Target, a Holliday junction resolvase from Caudoviricetes (possibly one domain of it): MFLICLDPSLNSYGYAIFDIRNKPKLLNYGHINNNHFETKDEGKKLIHLEMFLSTLRQNYFPHKVVKEEWVNQAGLSGYKLALVHGITNKVFAFSEVEELNNKSFKKDFTGNGSASKEDVENEVKKYSKRIWHKNKELNFLTDDASDSVGIGIHWLVQNEYLPKL

Starting design, a 76-residue minibinder: SLFDLVEDPDLSYSEFKRRVRRNVRKILVNEIGFDENDDEFDDYVDFFVDEMIDSLSDSLEEMVEDYKDEELDEDN

Structure prediction before any mutation:
């Protein structure tokens, strides 16, 4: 079984994929980049997200999904986030999906409910030897994927695939 | 499929792009509802193939190399 880990965002949608059939192994991580689209091109951004996520769903099967919970926000940011979660829910409508609250995730994972992206990245790096097949630290040149990998590690620890470090 | 690409060490970039194009066409028609008879359909396909490849390229290349190394994995 695979674990698909998602950090939904309209312009930089984080993802991570673990193989959890045996010892958990990080297979892939990154972000779906919409930053080169103009702001008015929301429809093209959403089609790109749907296409990419549908590809993940089809290629990593059978799977479980873990993602950041949508929290209702006011204004333009809340609107854009609702669109992104709508597409995510459509793509994974028939998948087993678990949602994680951001503050609870950060508190349990880093010890700080207001953890920065750097704090999450530093915590993820502690697990590099256990989940990464290279003899080097995981590298997040773009910070957009570190939360997705962190969500995955947190889920793996909660479900006893990994010890808490 | 991306998983099948990891299993084929001889896969060329041109064959990778062709498989991505096939995937994009299927998703646009079957899941998103594009009309493949639209005169602009192939332009839409080309646009989203390029966007998908840009999002996958670094992760896919690293994943393929890492998968080959793991096939030779020794006990620590």
């Amino acid at each position: 079984m695979f674990l698909i880990c998602l950090d939904p965002s309209l312009n930089s949608y984080g993802y991570a994929i673990f193989d959890i059939r045996n010892k958990p192994k990080l297979l892939n991580y990154g972000h779906i980049n919409n930053n080169h689209f103009e702001t008015k091109d929301e429809g093209k951004k959403l089609i790109h997200l749907e296409m990419f996520l549908s590809t993940l769903r089809q290629n990593y099967f059978p799977h479980k999904v873990v993602k950041e919970e949508w929290v209702n926000q006011a204004g333009l940011s809340g609107y854009k986030l609702a669109l992104v979660h709508g597409i995510t829910n459509k793509v994974f409508a028939f998948s087993e999906v678990e949602e994680l609250n951001n503050k609870s995730f950060k508190k349990d994972f880093t010890g700080n409910g207001s953890a920065s992206k750097e704090d999450v990245e530093n915590e993820v790096k502690k697990y590099s030897k256990r989940i990464w097949h290279k003899n080097k630290e995981l590298n997040f040149l773009t910070d957009d994927a570190s939360d997705s990998v962190g969500i995955g590690i947190h889920w793996l620890v909660q479900n006893e695939y990994l010890p808490k470090l | 499929s991306l998983f099948d690409l990891v299993e084929d060490p001889d896969l060329s970039y041109s064959e990778f792009k062709r498989r991505v194009r096939r995937n994009v066409r299927k998703i646009l028609v079957n899941e998103i509802g594009f009309d493949e008879n639209d005169d602009e359909f192939d332009d839409y396909v080309d646009f989203f193939v390029d966007e998908m490849i840009d999002s996958l390229s670094d992760s896919l290349e690293e994943m393929v190399e890492d998968y080959k190394d793991e096939e030779l994995d020794e006990d620590n």

The site centres on a target helix bearing Ile47, His48, Met51, Phe52 and Thr55, flanked by the strand around Asn33 and by loop residues His36, Phe37 and Tyr60. The binder meets it mainly with helices 2 and 3 and the start of helix 1. Every structure and outcome here is a model's prediction, not an experimental result. Each variant makes swaps in the reference, the best binder so far, and is compared with it.

Do Leu56 to Lys and Asp66 to Ser together increase binding, decrease it or leave it unchanged?

Prediction: Decreased, and the variant is set aside. In the reference, Leu56 on helix 3 packs against target Phe52, while Asp66 on helix 4 has no steady partner. The variant cannot be placed confidently. Putting a charge against an aromatic ring is the likelier cause, though neither swap is tested alone.

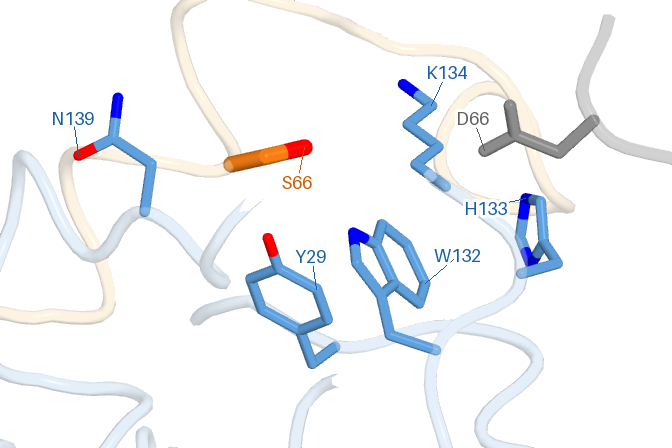
Asp66 to Ser, laid onto the reference pose near target Tyr29, Trp132 and Lys134, with the old side chain gray, the new one orange and target residues blue. Throughout, dashed lines are the polar contacts of just the one model drawn; only those that persist from model to model count as bonds in the text.

Compared with the reference, does the Phe3 to Leu variant bind better?

Prediction: No, binding is on a par, so Phe3 stays. Either side chain on helix 1 rests against target Tyr60, and binder Ser55 gains a contact with target Ile32. A smaller hydrophobic group seems sufficient for this limited role.

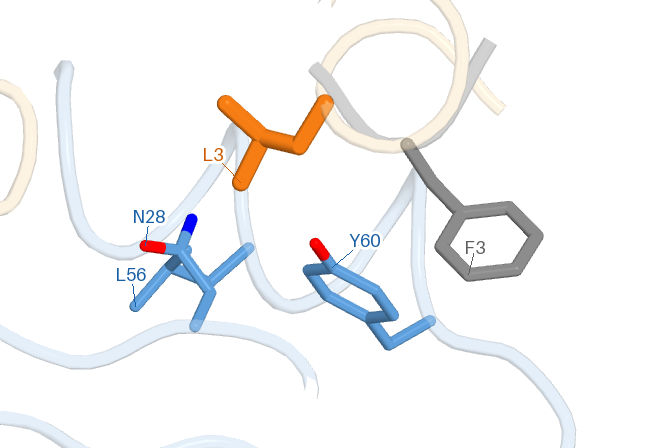
Phe3 to Leu near target Asn28, Leu56 and Tyr60, with the old binder laid onto the new pose.

Would a variant with Asp4 to Glu, Leu56 to Lys and Asp66 to Glu improve on the reference?

Prediction: No, a setback, with no dependable pose. The aspartates have no steady target contacts, and glutamate preserves their charge. Suspicion again falls on Lys56, a poor substitute for leucine against target Phe52.

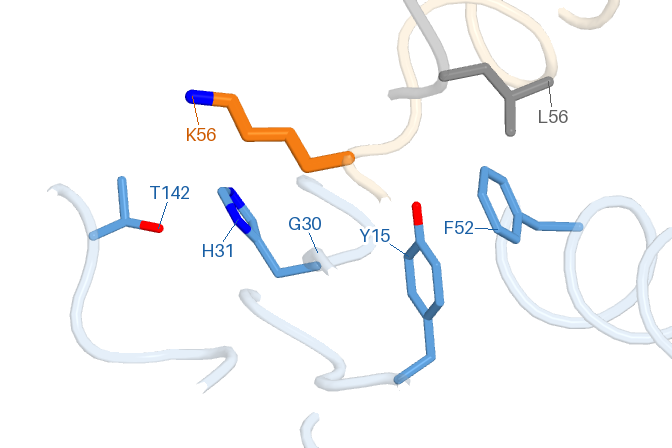
Leu56 to Lys, laid onto the reference pose near target Tyr15, His31 and Phe52.

Do Glu51 to Ser and Asp54 to Leu strengthen binding?

Prediction: Yes, binding strengthens, and this variant becomes the reference. On helix 3, Ser51 gives up glutamate's packing on target His36 and Phe37, but still hydrogen-bonds to His36, packs on His48 and adds a backbone hydrogen bond to His48. Leu54 lies against target Asn33 and His36, where aspartate had no steady contact. Elsewhere, binder Phe3 gains target Asn59 and binder Met52 loses target Thr55. A compact polar residue beside a hydrophobic one may fit this edge better than two acids.

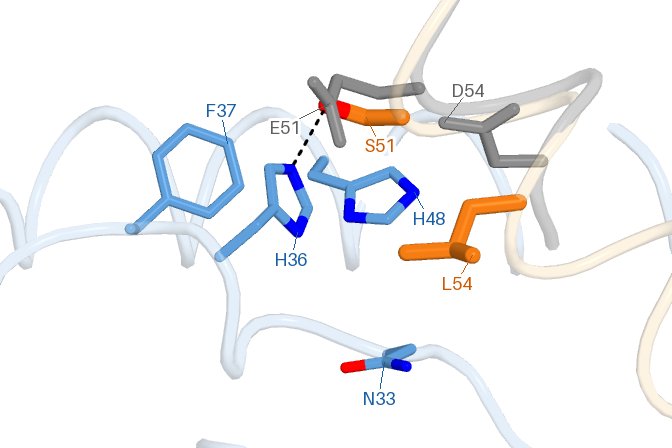
Glu51 to Ser and Asp54 to Leu, with target Asn33, His36, Phe37 and His48.

Are Phe3 to Trp and Phe34 to Met likely to make the binder stickier?

Prediction: No, likely less sticky, so both phenylalanines stay. Phe3 now nestles among target Phe52, Thr55, Leu56, Asn59 and Tyr60; tryptophan trades Asn59 for Asn28. In the loop after helix 2, Phe34 packs on target Ile47, a contact the flexible methionine does not hold. Either change could account for the decline.

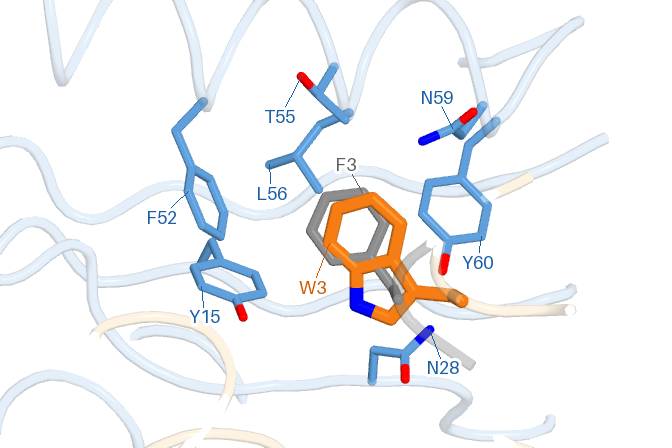
Phe3 to Trp among target Asn28, Phe52, Thr55, Leu56, Asn59 and Tyr60.

Classify the effect of Ile32 to Lys on binding: increased, decreased or unchanged?

Prediction: Greatly decreased, and Ile32 stays. This helix 2 residue packs on target Glu50, so lysine might seem to offer a salt bridge, yet no convincing complex emerges. The position probably needs hydrophobic bulk against the glutamate's carbon chain more than an opposite charge.

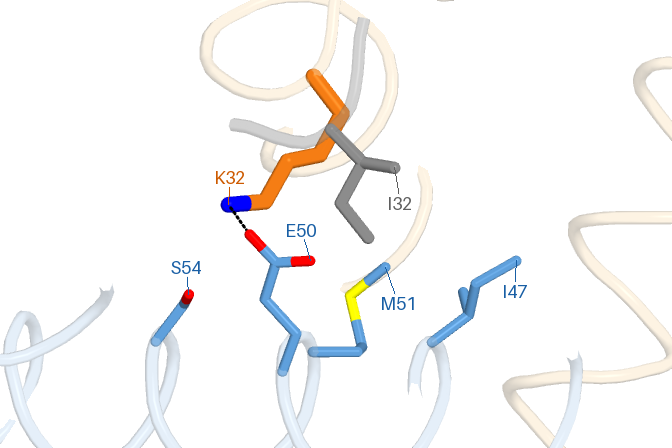
Ile32 to Lys beside target Ile47, Glu50, Met51 and Ser54.

Does the variant with Asn23 to Ser and Lys26 to Phe bind better than the reference?

Prediction: No, binding declines, and neither swap is kept. On helix 2, Asn23 hydrogen-bonds to target Thr55 and Lys26 grazes target Gln58. The variant's placement is uncertain. Serine may be too short to make the bond, or phenylalanine may suit this polar rim poorly.

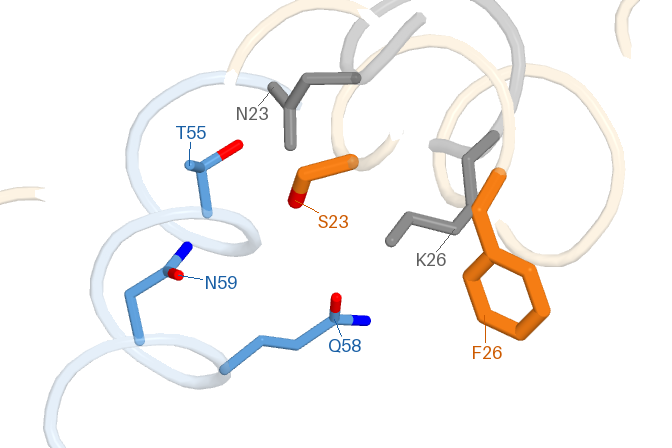
Asn23 to Ser and Lys26 to Phe near target Thr55, Gln58 and Asn59.

Would adopting Phe48 to Tyr and Ser55 to Tyr improve the binder?

Prediction: No, a large setback that leaves the pose unresolved. Both positions face the target from helix 3. Phe48 packs on target Ile47, His48 and Met51, while Ser55 fits against target Ile32 and Phe52 and hydrogen-bonds to the backbone of Asn33. A buried hydroxyl at 48 or a bulky ring at 55 could each disrupt this close fit.

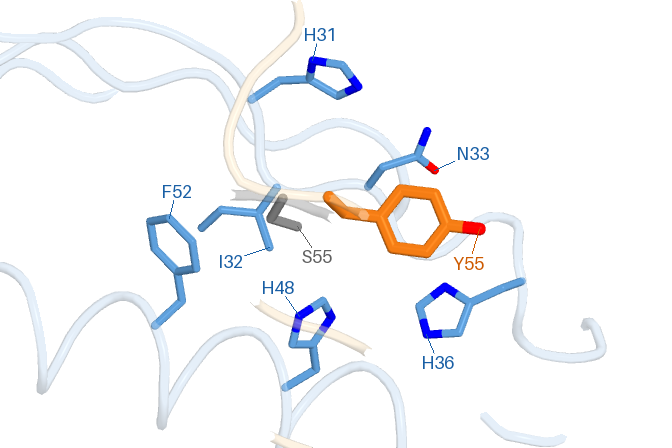
Ser55 to Tyr among target Ile32, Asn33, His48 and Phe52.

Do Phe47 to Leu and Glu62 to Trp make binding stronger?

Prediction: Yes, stronger, and both swaps enter the reference. Leu47 on helix 3 retains the packing on target Phe37 and Lys44, and neighbouring Phe48 now reaches Lys44 too. On helix 4, Glu62 only brushes target Asn139 and Leu141, and Trp62 finds no steady partner. The smaller leucine may let helix 3 settle closer, but the credit cannot be divided.

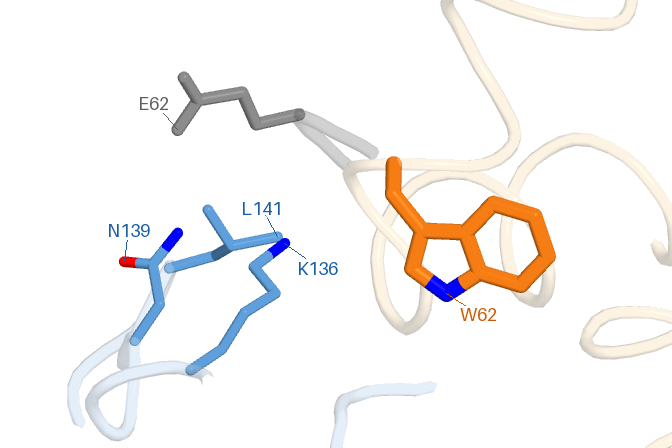
Glu62 to Trp near target Lys136, Asn139 and Leu141.

Is Glu7 to Asp likely to make the binder stickier?

Prediction: No, likely unchanged, so Glu7 remains. Neither acid on helix 1 holds a steady target contact. Binder Trp62 picks up target Trp132 and Lys136, without evident benefit.

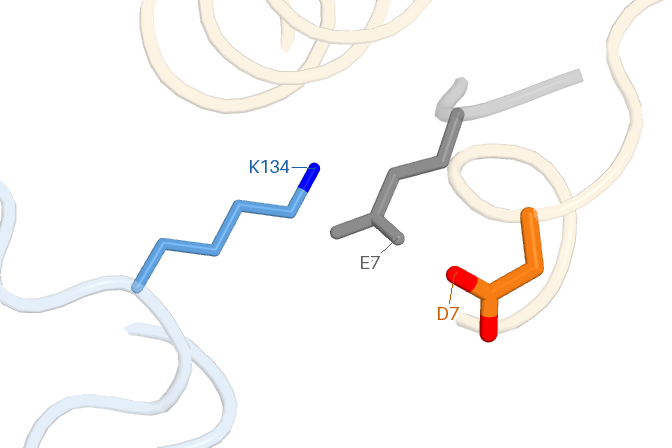
Glu7 to Asp near target Lys134.

With Ile32 to Ala and Leu47 to Phe, is binding increased, decreased or unchanged?

Prediction: Sharply decreased, and the variant, which has no reliable pose, is dropped. Ile32 packs on target Glu50, and Leu47 on target Phe37 and Lys44. Earlier references accommodate Phe47, so shrinking Ile32 looks the larger problem. Like the lysine result, this suggests a need for hydrophobic bulk there.

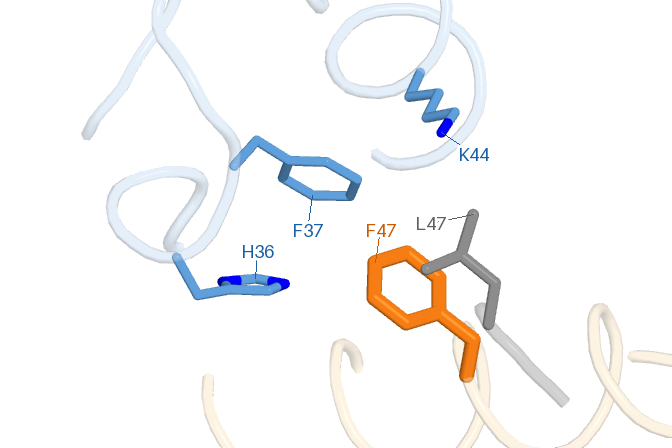
Leu47 to Phe beside target His36, Phe37 and Lys44.

Does the variant with Leu2 to Glu, Phe48 to Ile and Ser55 to Asp bind better than the reference?

Prediction: No, binding declines steeply, with no clear placement on the target. Leu2 on helix 1 only skims target Thr55 and Asn59, so the other swaps seem more consequential. Isoleucine may not cover target Lys44, Ile47, His48 and Met51 as Phe48 does, and Asp55 would bury a charge near target Phe52 and the Asn33 backbone.

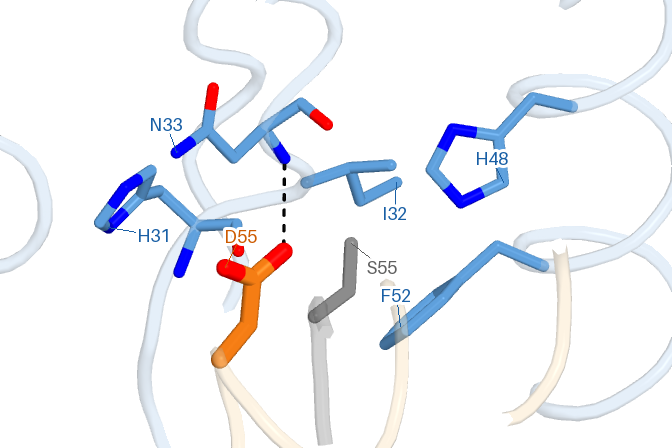
Ser55 to Asp among target Ile32, Asn33, His48 and Phe52.

Would a variant with Asp50 to Lys, Leu56 to Phe and Glu71 to Leu be an improvement?

Prediction: Yes, an improvement, and it becomes the reference. Phe56 packs on target Phe52 as leucine did, possibly gaining from ring-to-ring contact. Positions 50 on helix 3 and 71 on helix 4 have no steady partners before or after, and binder Leu54 loses target Asn33. Phe56 is the plausible contributor, although removing acids from this very acidic binder may also matter.

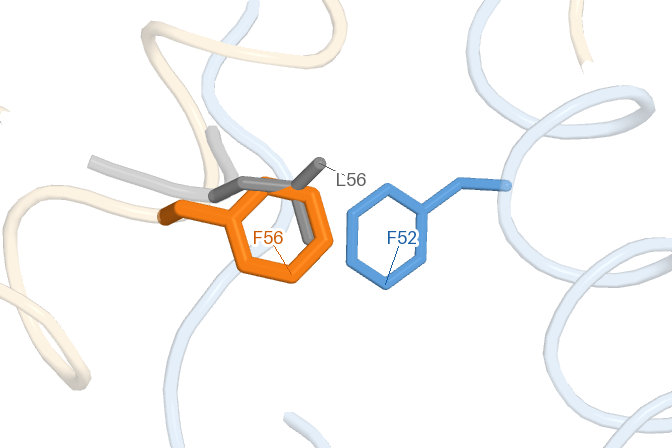
Leu56 to Phe against target Phe52.

Do Phe3 to Leu, Glu7 to Ile and Ser51 to Ala strengthen binding?

Prediction: No, binding gets much weaker, and the reference stands. Of Phe3's pocket, leucine holds only target Tyr60. Ile7 cannot form the salt bridge that Glu7 now makes with target Lys134, and Ala51 lacks the hydroxyl that bonds to target His36. Binder Phe34 also loses target Ile47, and new contacts elsewhere do not compensate. Leu3 was harmless when Phe3 touched only Tyr60, but may cost more now.

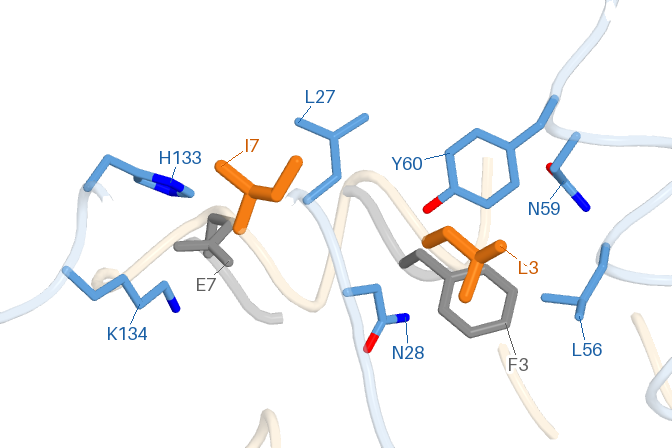
Phe3 to Leu and Glu7 to Ile near target Leu56, Asn59, Tyr60 and Lys134.

Is Ser55 to Ile likely to make the binder stickier?

Prediction: No, likely far less sticky, so Ser55 stays. The variant has no trustworthy pose. Isoleucine adds branched bulk against target Ile32 and Phe52 and removes the hydroxyl that can bond to the Asn33 backbone. Along with the tyrosine and aspartate variants, this lone swap suggests a tight space suited to a small, neutral, polar residue.

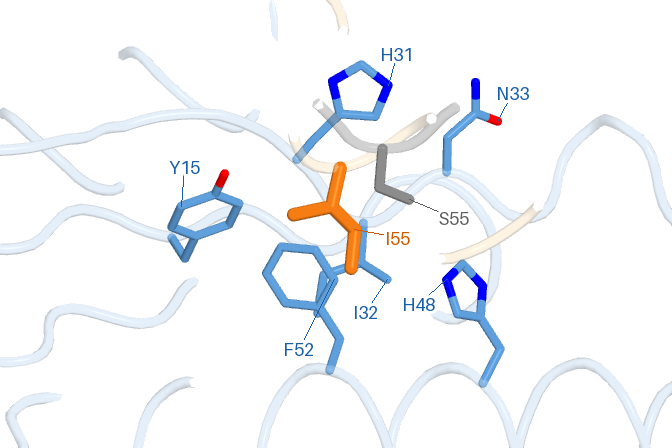
Ser55 to Ile, laid onto the reference pose among target Ile32, Asn33 and Phe52.

Do Phe3 to Ser and Leu60 to Val increase binding, decrease it or leave it unchanged?

Prediction: Greatly decreased, and neither is kept. Ser3 touches target Tyr60 but leaves Phe52, Thr55, Leu56 and Asn59. Binder loop position 60 has no steady contact either way. Despite some gains, binder Glu7, Ile32 and Leu47 lose target Lys134, Glu50 and Lys44 respectively, suggesting that an emptied pocket unsettles the wider interface.

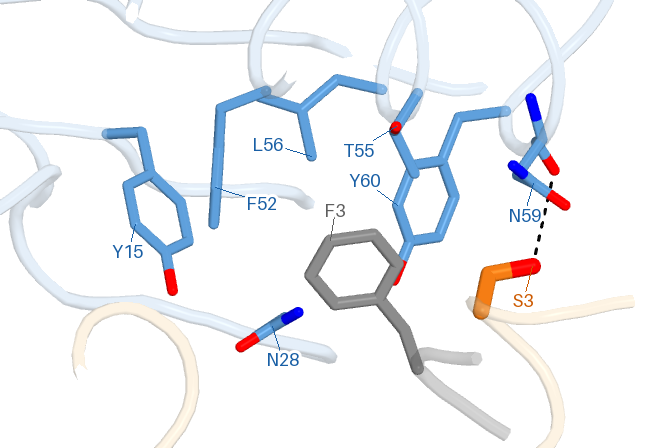
Phe3 to Ser among target Phe52, Thr55, Leu56, Asn59 and Tyr60.

Does the variant with Phe3 to Asn and Asp58 to Val bind better than the reference?

Prediction: No, binding falls markedly, and the reference holds. Asn3 likewise keeps only target Tyr60. On helix 3, Val58 trades aspartate's hydrogen bond to target His31 for packing on Tyr29, Gly30 and Asp143. The binder's contacts with target Lys134 and Glu50 vanish again. That recurring pattern points to the missing Phe3 ring, though Val58 may contribute.

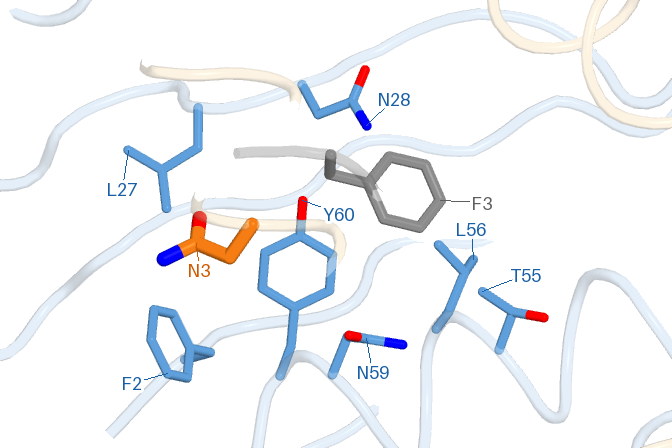
Phe3 to Asn near target Thr55, Leu56, Asn59 and Tyr60.

Would Glu7 to Asp improve on the present reference?

Prediction: Yes, an improvement, and it is adopted. Both acids form a salt bridge with target Lys134, and binder Asp58 gains packing on target Tyr29. The shorter side chain may hold the bridge with less flexibility, which would fit its making no difference earlier, when no steady bridge existed. The contacts alone do not settle this.

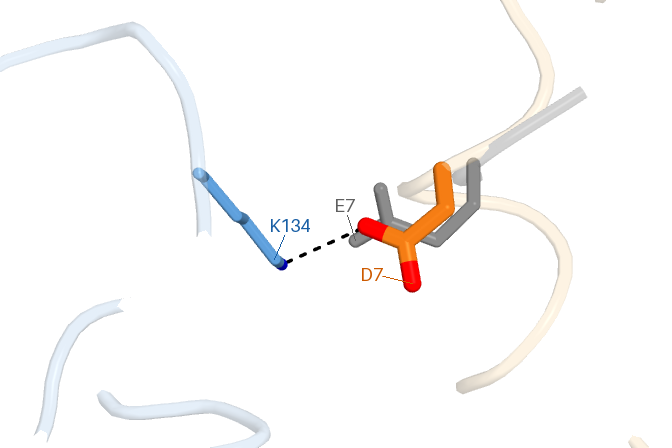
Glu7 to Asp beside target Lys134.

This last variant is the best overall, with a confidently modelled interface and far better predicted binding than the start. It carries Asp7, Leu47, Lys50, Ser51, Leu54, Phe56, Trp62 and Leu71.

Final design: SLFDLVDDPDLSYSEFKRRVRRNVRKILVNEIGFDENDDEFDDYVDLFVKSMILSFSDSLEWMVEDYKDELLDEDN

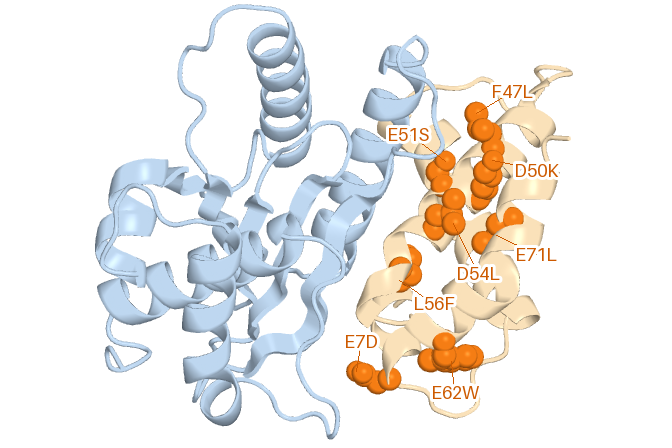
The final complex, with the target pale blue, the binder pale orange and side chains that differ from the start as orange spheres.

The predictions favor hydrophobic cover along the target's central helix: binder Phe3 in the pocket between target Phe52 and Tyr60, Ile32 against Glu50, Phe34 against Ile47, Phe48 over His48 and Met51, and Phe56 against Phe52. Leucines at 47 and 54 suit the edge around target Phe37 and His36.

They also favor small serines at binder positions 51 and 55, bonding to target His36 and the Asn33 backbone. Polar partners line the rim: binder Asp7 for target Lys134, Asn23 for Thr55, Glu31 for Arg57 and Asp58 for His31.

They argue against lysine at binder position 32 or 56, shrinking Ile32 or Phe3, replacing Phe48, and adding bulk or charge at 55. The evidence is most direct for Asp7, Ile32 and Ser55, each tested by a single swap; the other preferences rest mostly on combined swaps or on contacts alone.